# A nanobody against a bacterial HIT domain protein

The binder covers the end of a helix on a bacterial HIT domain-containing protein, along with the loop that follows and part of a neighbouring helix. This surface offers exposed backbone groups and hydrophobic side chains, bordered by lysines.

Target sequence: MSTPDFTLDPRLVKDTVPITSLKICQVLLMQDSSYPWLILVPNIPDLRDIDELNTAQRNQVMAEIDLASKALKTLFAPDKMNVANLGNIVEQLHIHIIARYKTDLAWPGPVWGKRPPVAYEAQALDALVEKLRTALTIA

Starting nanobody (VHH): QLQLVESGGGLVQAGGSMRLSCAASGTISNKVMGWHRQAPGKQRELVAKIGVIGDTYDDSVKGRFTISRDNTKNTVYLQMNSLKVEDTAVYYCAAKLLSSDEFDYWGQGTQVTVSS

Folding the sequences together gives this model.
């Protein structure tokens, strides 16, 4: 093989549903209905940290973070956006984009470690995925 | 060019209710819509905004005001209950363009006056 394949980390696969692919990132929806929560994964092998992106890649990833943030704002009209990269457990580079309400379960803290995930109802999940796909192509 | 026209304002006693309407000249189903208000001598402030699914309110109106939309009529509403004298202002309907961080289209405003 002349180039390494990209493989999404199995823990990201388990915890999310796919929405769409952008120019550089896959867009995933976290399976926790408590928060509107996207994950962007640059489709580039062997990345761990943001500083490993080259300048062109970093510029494009930032444009896609902007696009995803605006898609969530259009759908949810939130109080605030949270954008974070952690990676202590899942080391593959991935970026969290979360719409926050002052009334959400974790406010004003980060969403991690507050409560067990709450599954989406299947029809609600399908409808949300389609709305997200549409918003990401318009924004 | 999206046009927005507010209606439903007027005089109301404190404790009363009023419903504002905002008719849009075009499709609003994929836009963030909002109501803002401006009291004399004060800066214009967001009252409520509504996306495709969710909505958000200023703390001063939570529990008293409800924003809603009827996409088939291209109309946005603001139901105002338990009105206070402090709610006296000109109320403006607004819309965001796609990908905008700001509200780009504004109506002419409708006066709401709450008397004690």
């Amino acid at each position: 093989m002349s180039t390494p394949d990209f493989t999404l980390d199995p823990r990201l696969v388990k915890d999310t549903v796919p929405i769409t692919s952008l120019k550089i990132c896959q867009v995933l929806l976290m399976q926790d209905s408590s928060y509107p929560w996207l994950i962007l994964v640059p489709n580039i092998p062997d990345l761990r940290d943001i500083d490993e992106l080259n300048t062109a890649q970093r510029n494009q990833v930032m444009a896609e973070i902007d696009l995803a943030s605006k898609a969530l704002k259009t759908l949810f009209a939130p109080d605030k956006m949270n954008v974070a990269n952690l990676g202590n457990i899942v080391e593959q580079l991935h970026i969290h984009i979360i719409a926050r309400y002052k009334t959400d379960l974790a406010w004003p803290g980060p969403v991690w470690g507050k409560r067990p995930p709450v599954a989406y109802e299947a029809q609600a999940l399908d409808a949300l995925v389609e709305k997200l796909r549409t918003a990401l192509t318009i924004a | 060019q999206l046009q927005l026209v507010e209606s439903g304002g007027g005089l109301v006693q404190a404790g009363g209710s009023m419903r504002l309407s905002c008719a849009a000249s075009g499709t609003i189903s994929n836009k963030v819509m909002g109501w803002h208000r401006q009291a004399p001598g004060k800066q214009r402030e967001l009252v409520a905004k509504i996306g495709v699914i969710g909505d958000t309110y200023d703390d001063s109106v939570k529990g008293r005001f409800t924003i809603s939309r009827d996409n088939t009529k291209n109309t946005v509403y603001l139901q105002m209950n338990s009105l206070k004298v402090e709610d006296t202002a000109v109320y403006y309907c607004a819309a965001k363009l796609l990908s905008s961080d700001e509200f780009d289209y504004w109506g002419q405003g409708t006066q709401v006056t709450v008397s004690s």

The structures are computed, as is every binding outcome drawn from them; nothing is measured. Numbering runs sequentially along each chain, without an antibody scheme. Each trial makes substitutions in the template, meaning the best binder so far, and is compared with it.

At the start, binder residues Val52, Ile53 and Gly54 in the CDR2 loop form backbone hydrogen bonds with target Leu75. The other binding loops, CDR1 and CDR3, reach target Thr74 and Lys70 respectively, and framework Asp59 forms a salt bridge with target Lys102.

## CDR2 and the end of the target helix

Q: What happens on changing Ile53 to Pro in CDR2?

A: This is predicted to impair binding severely. Ile53 rests against target Leu75, Phe76 and Lys131, and the variant has no reliable bound position. Proline lacks an amide hydrogen and restricts the backbone, so it probably disrupts the hydrogen bond to target Leu75.

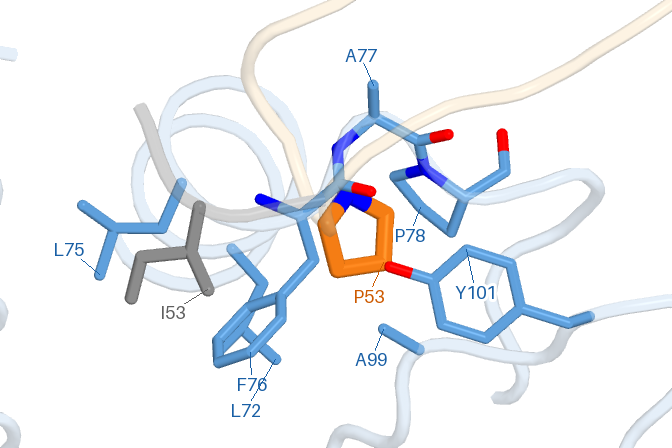
Ile53 to Pro, overlaid on the template's pose, with the old side chain gray, the new one orange and target residues including Leu75 and Phe76 blue. The close-ups each come from a single predicted structure, whose polar contacts are dashed; some don't hold up in repeat predictions, and the text doesn't count them.

Q: How does the neighbouring Val52 to Trp fare?

A: A large impairment of binding is predicted. Val52 sits against target Thr74, Leu75 and Lys131, whereas the tryptophan variant cannot be placed with confidence. The bulky ring may keep the backbones too far apart to bond.

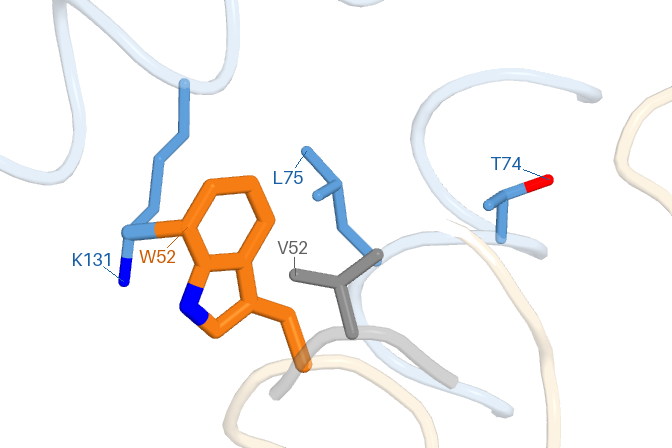
Val52 to Trp, with target Thr74, Leu75 and Lys131.

Q: What about Asn30 to Asp in CDR1 with Ile50 to Val in CDR2?

A: The pair is predicted to impair binding. Asn30 only grazes target Thr74, as Ile50 does target Ala77, yet the variant's placement becomes uncertain. Such light contacts do not explain the result.

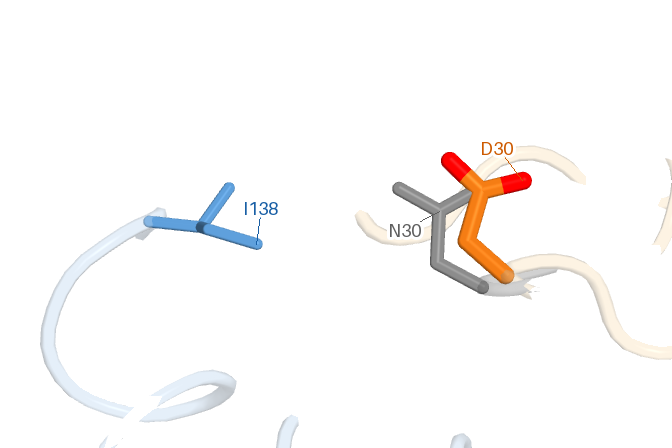
Asn30 to Asp, with target Ile138.

Q: What does Gly54 to Met do?

A: It is predicted to impair binding sharply. Gly54 bonds to the backbone of target Leu75, and with methionine no dependable complex emerges. This side chain may not repay the loss of glycine's flexibility, though the contacts leave the cause open.

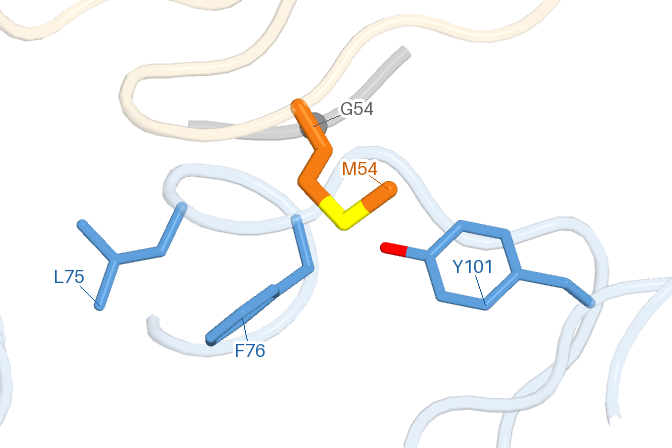
Gly54 to Met, with target Leu75, Phe76 and Tyr101.

Q: How do Val52 to Tyr and Ile53 to Val work together?

A: They are predicted to impair binding greatly. Both original side chains lie against target Leu75 and Lys131, and the variant has no clear docking position. Crowding at 52 would echo the tryptophan trial, but shortening 53 could also cost hydrophobic contact.

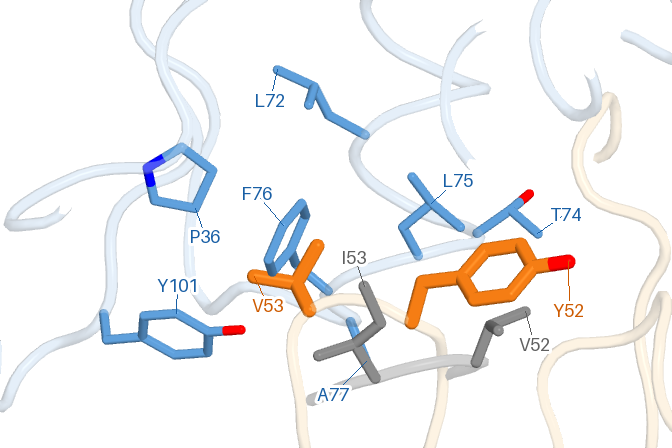
Val52 to Tyr and Ile53 to Val, overlaid on the template's pose, with target Thr74, Leu75 and Phe76.

Q: What follows from Gly51 to Leu with Gly54 to Lys?

A: Predicted binding is badly impaired. Gly51 skims target Thr74, Leu75 and Ala77, near the backbone bond made by Gly54. The variant's pose is unresolved; leucine may lack room, but its effect cannot be separated from lysine's.

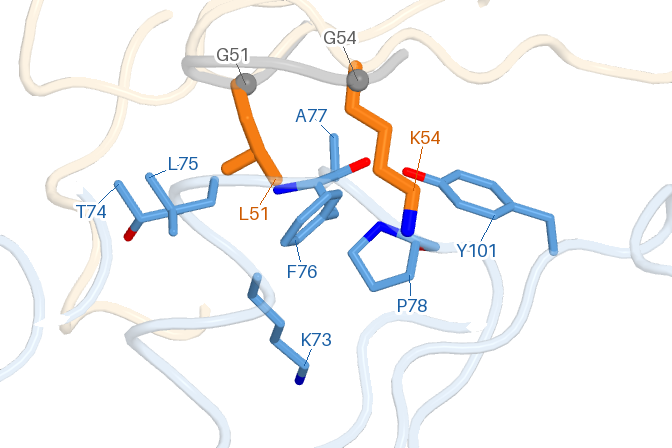
Gly51 to Leu and Gly54 to Lys, overlaid on the template's pose, with target Thr74, Leu75 and Ala77.

Q: And Gly51 to Tyr with Gly54 to Phe?

A: These too are predicted to impair binding severely. The glycines let CDR2 lie close to target Leu75, and with aromatic rings there, no convincing fit appears. Either ring might obstruct that approach or reshape the loop.

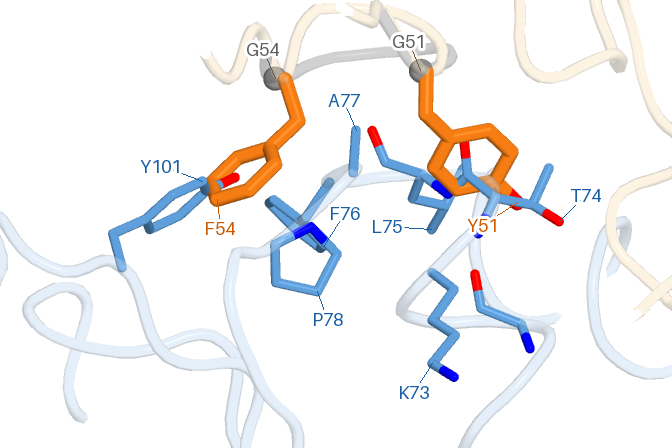
Gly51 to Tyr and Gly54 to Phe, overlaid on the template's pose, with target Leu75, Phe76 and Tyr101.

## Around the target loop

Q: What is the effect of Lys49 to Leu in CDR2?

A: The prediction is greatly impaired binding. Lys49 lies along target Ala77 and hydrogen-bonds to the backbone of target Pro78. Leucine's side chain cannot donate that bond, which may be why the variant has no trustworthy pose.

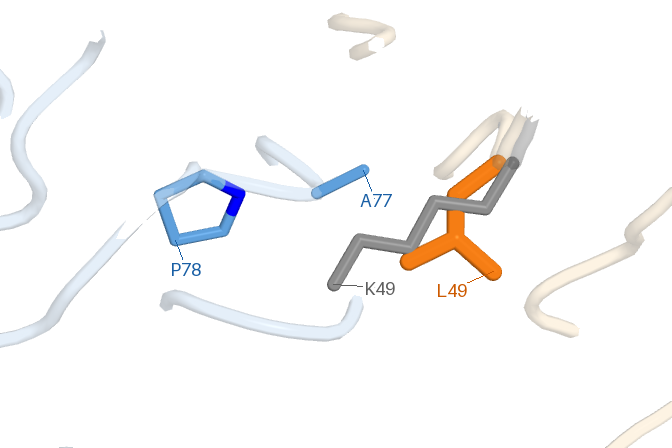
Lys49 to Leu, with target Ala77 and Pro78.

Q: How does Ile50 to Phe fare alongside Leu98 to Tyr in CDR3?

A: The combination is predicted to impair binding heavily. Ile50 only brushes target Ala77, and Leu98 has no consistent partner in this template. The variant's placement is uncertain, and the contacts do not say why.

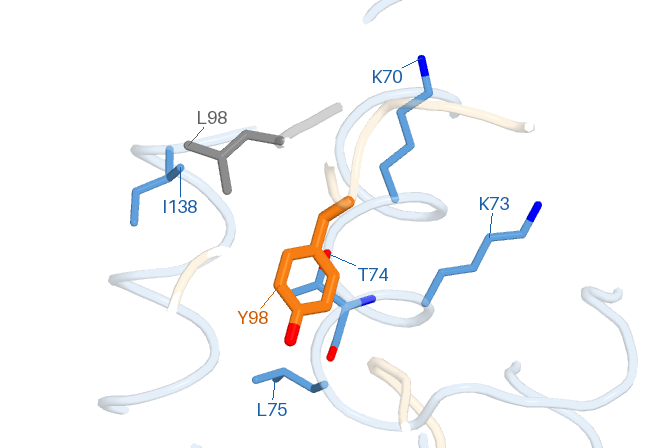
Leu98 to Tyr, overlaid on the template's pose, with target Lys70, Thr74 and Ile138.

Q: What does Thr56 to Asn do in CDR2?

A: It is predicted to improve binding, and Asn56 enters the template. Asparagine keeps threonine's hydrogen bond to the backbone of target Ala77 and adds one to target Asp79. Its amide reaches farther than a hydroxyl, which seems to suit this polar stretch.

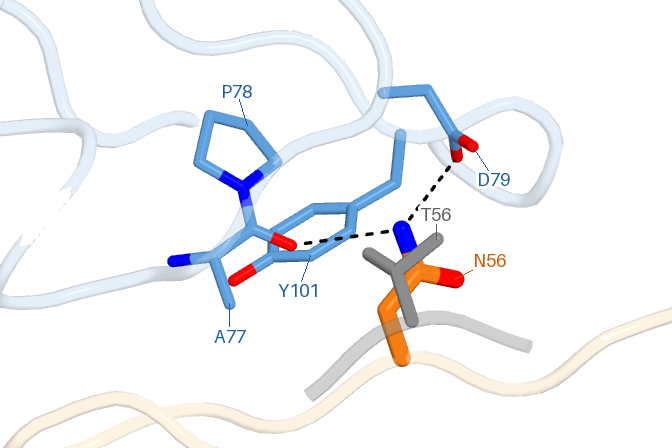
Thr56 to Asn, with target Ala77 and Asp79.

## CDR1 and CDR2 beside the helix

Q: What comes of Asn30 to Leu with Ile53 to Glu?

A: A severe impairment of binding is predicted. Asn30 is peripheral, while Ile53 nestles against target Leu75 and Phe76. The variant cannot be positioned reliably, plausibly because burying a charge there is costly, even with target Lys131 nearby.

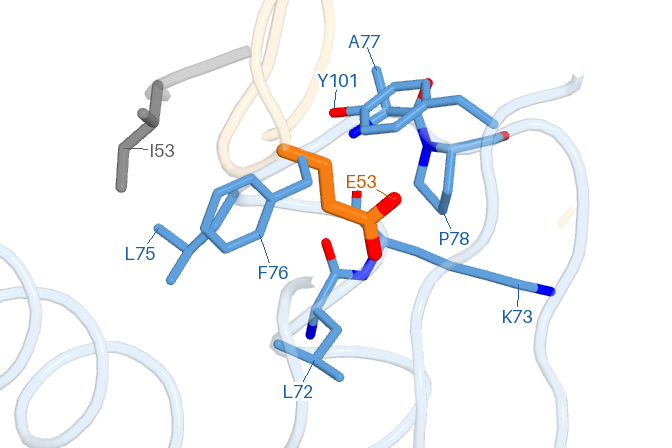
Ile53 to Glu, overlaid on the template's pose, with target Leu75 and Phe76.

Q: What about Val32 to Ala in CDR1 with Gly51 to Pro?

A: Together they are predicted to impair binding greatly. Val32 leans on target Thr74, which Gly51 also skims, and the variant yields no clear complex. Alanine may lose that packing, proline may distort CDR2, or both.

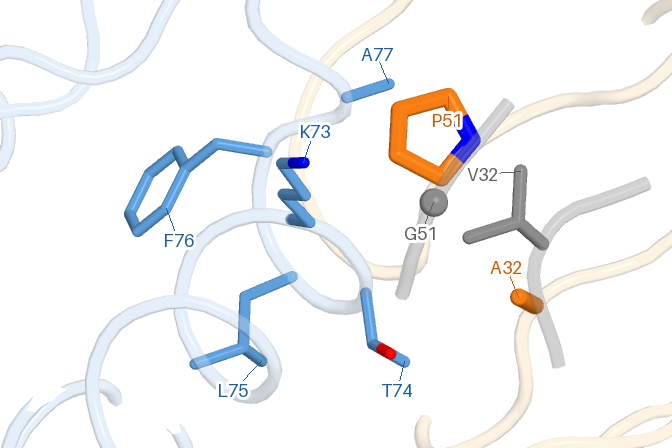
Val32 to Ala and Gly51 to Pro, with target Thr74, Leu75 and Ala77.

Q: What does Asn30 to Leu do alone?

A: It is predicted to impair binding. Leucine still grazes target Thr74 and now brushes target Thr134 and Ile138, without packing firmly; these contacts offer no clear cause. The loss is smaller than when Ile53 to Glu accompanies it, suggesting that glutamate does harm of its own.

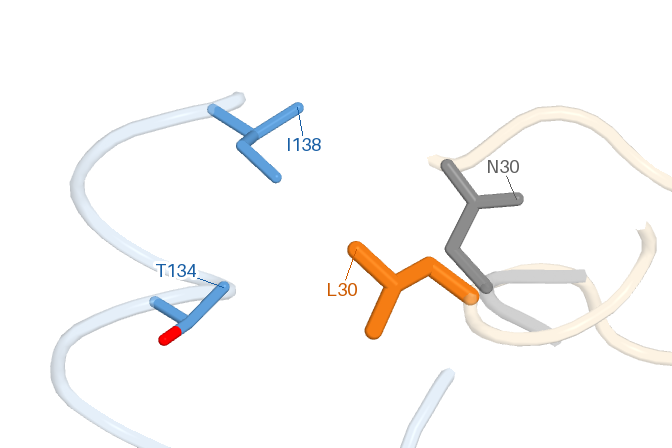
Asn30 to Leu, with target Thr134 and Ile138.

## CDR3 and its neighbouring loops

Q: How do Gly54 to Arg in CDR2 and Ser99 to Met in CDR3 fare?

A: They are predicted to improve binding, and both join the template. Each position keeps its backbone hydrogen bond, to target Leu75 and Lys70 respectively. Arg54 adds packing against target Phe76 and Tyr101, and Met99 against target Lys70 and Ala139.

Long, flexible side chains probably help by covering more surface, though neither can be credited alone. Position 54 evidently need not be glycine. Arginine's flat guanidinium group may suit aromatic neighbours better than methionine, lysine or phenylalanine does here, but those variants also differ elsewhere.

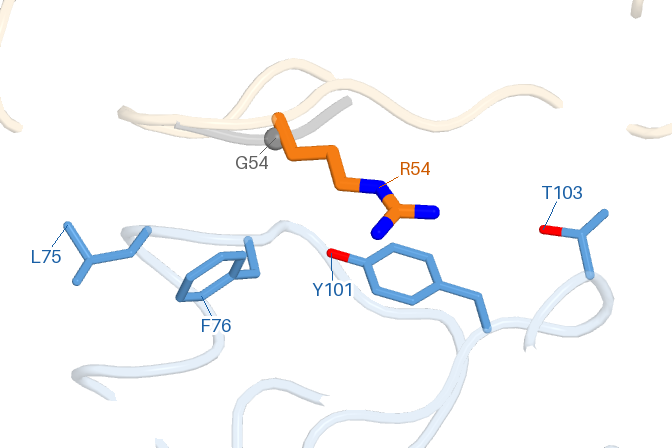
Gly54 to Arg, with target Leu75, Phe76 and Tyr101.

Q: What follows from Val32 to Leu with Leu98 to Ile?

A: A large improvement in binding is predicted, and both are carried forward. Binder position 32 shifts from target Thr74 to Ala77. Leu98, which in this template lies against target Thr74 and Ile138, gives way to an isoleucine against target Thr74 and Ala135.

Elsewhere, binder Asp59 regains its starting salt bridge with target Lys102, and binder Val52 stops packing against target Thr74. Reshaping these hydrophobic side chains may seat the whole nanobody better, but their separate contributions are unknown.

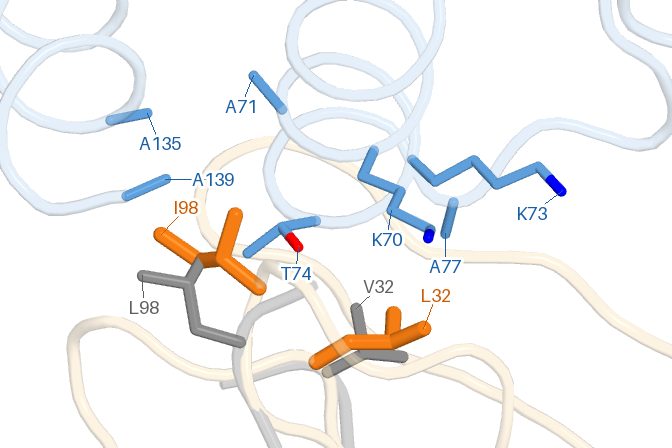
Val32 to Leu and Leu98 to Ile, with target Thr74, Ala77 and Ala135.

Q: What is the effect of Leu32 to Ser with Ser100 to Asp in CDR3?

A: The pair is predicted to impair binding sharply. Ser32 meets target Thr74 instead of Ala77, and Asp100 loses serine's faint contact with target Lys70, forming no steady salt bridge. Losing leucine's hydrophobic packing is a plausible cause, though aspartate may contribute.

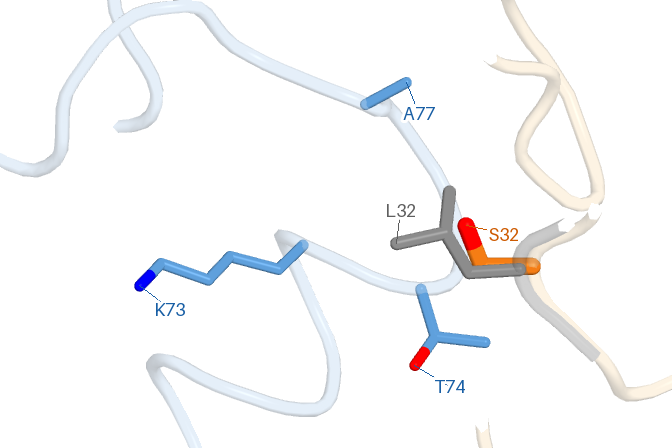
Leu32 to Ser, with target Lys73, Thr74 and Ala77.

Q: What happens with Val52 to Ile and Asn56 to Gly?

A: Predicted binding is greatly impaired. Ile52 keeps the backbone bonds and adds packing against target Thr74. Gly56, however, loses the hydrogen bonds to target Ala77 and Asp79 and only grazes the former. That loss probably outweighs any gain, although isoleucine is not tested alone.

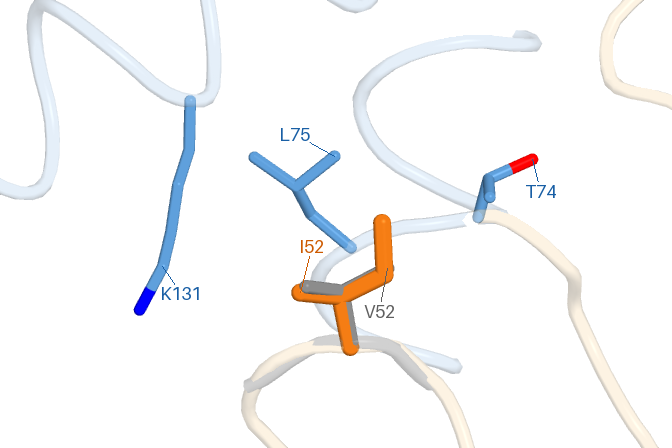
Val52 to Ile, with target Thr74, Leu75 and Lys131.

## The whole interface

The best design carries Val32 to Leu, Gly54 to Arg, Thr56 to Asn, Leu98 to Ile and Ser99 to Met. Together they are predicted to improve binding greatly over the start.

Final sequence: QLQLVESGGGLVQAGGSMRLSCAASGTISNKLMGWHRQAPGKQRELVAKIGVIRDNYDDSVKGRFTISRDNTKNTVYLQMNSLKVEDTAVYYCAAKLIMSDEFDYWGQGTQVTVSS

In its confidently modelled interface, binder Arg54 also hydrogen-bonds to target Tyr101, binder Met99 reaches target Leu67, and binder Asp101 forms a salt bridge with target Lys70.

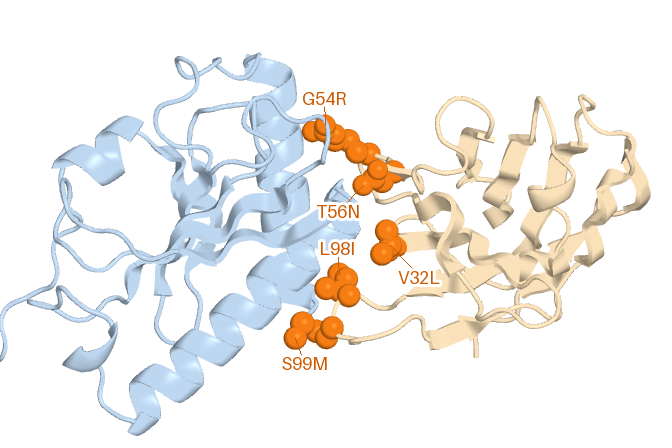
The final complex, with the target pale blue, the binder pale orange and side chains that differ from the start as orange spheres.

The predictions favor a CDR2 backbone bonded to target Thr74 and Leu75, with glycine at binder position 51, compact valine at 52 and hydrophobic isoleucine at 53. Along the target loop, they favor hydrogen bonding from binder Lys49 and Asn56. Binder Asp59 and Asp101 supply acidic partners for the target's lysines.

Around this core, they favor aliphatic side chains at binder positions 32 and 98, and long ones, arginine and methionine, at 54 and 99, each supported only as a pair. They disfavor aromatic rings at 52, proline or glutamate at 53, methionine at 54, and leucine at 30 or 49. On the less certain evidence of paired substitutions, they also argue against replacing Gly51 or shrinking the side chains at 32 and 56.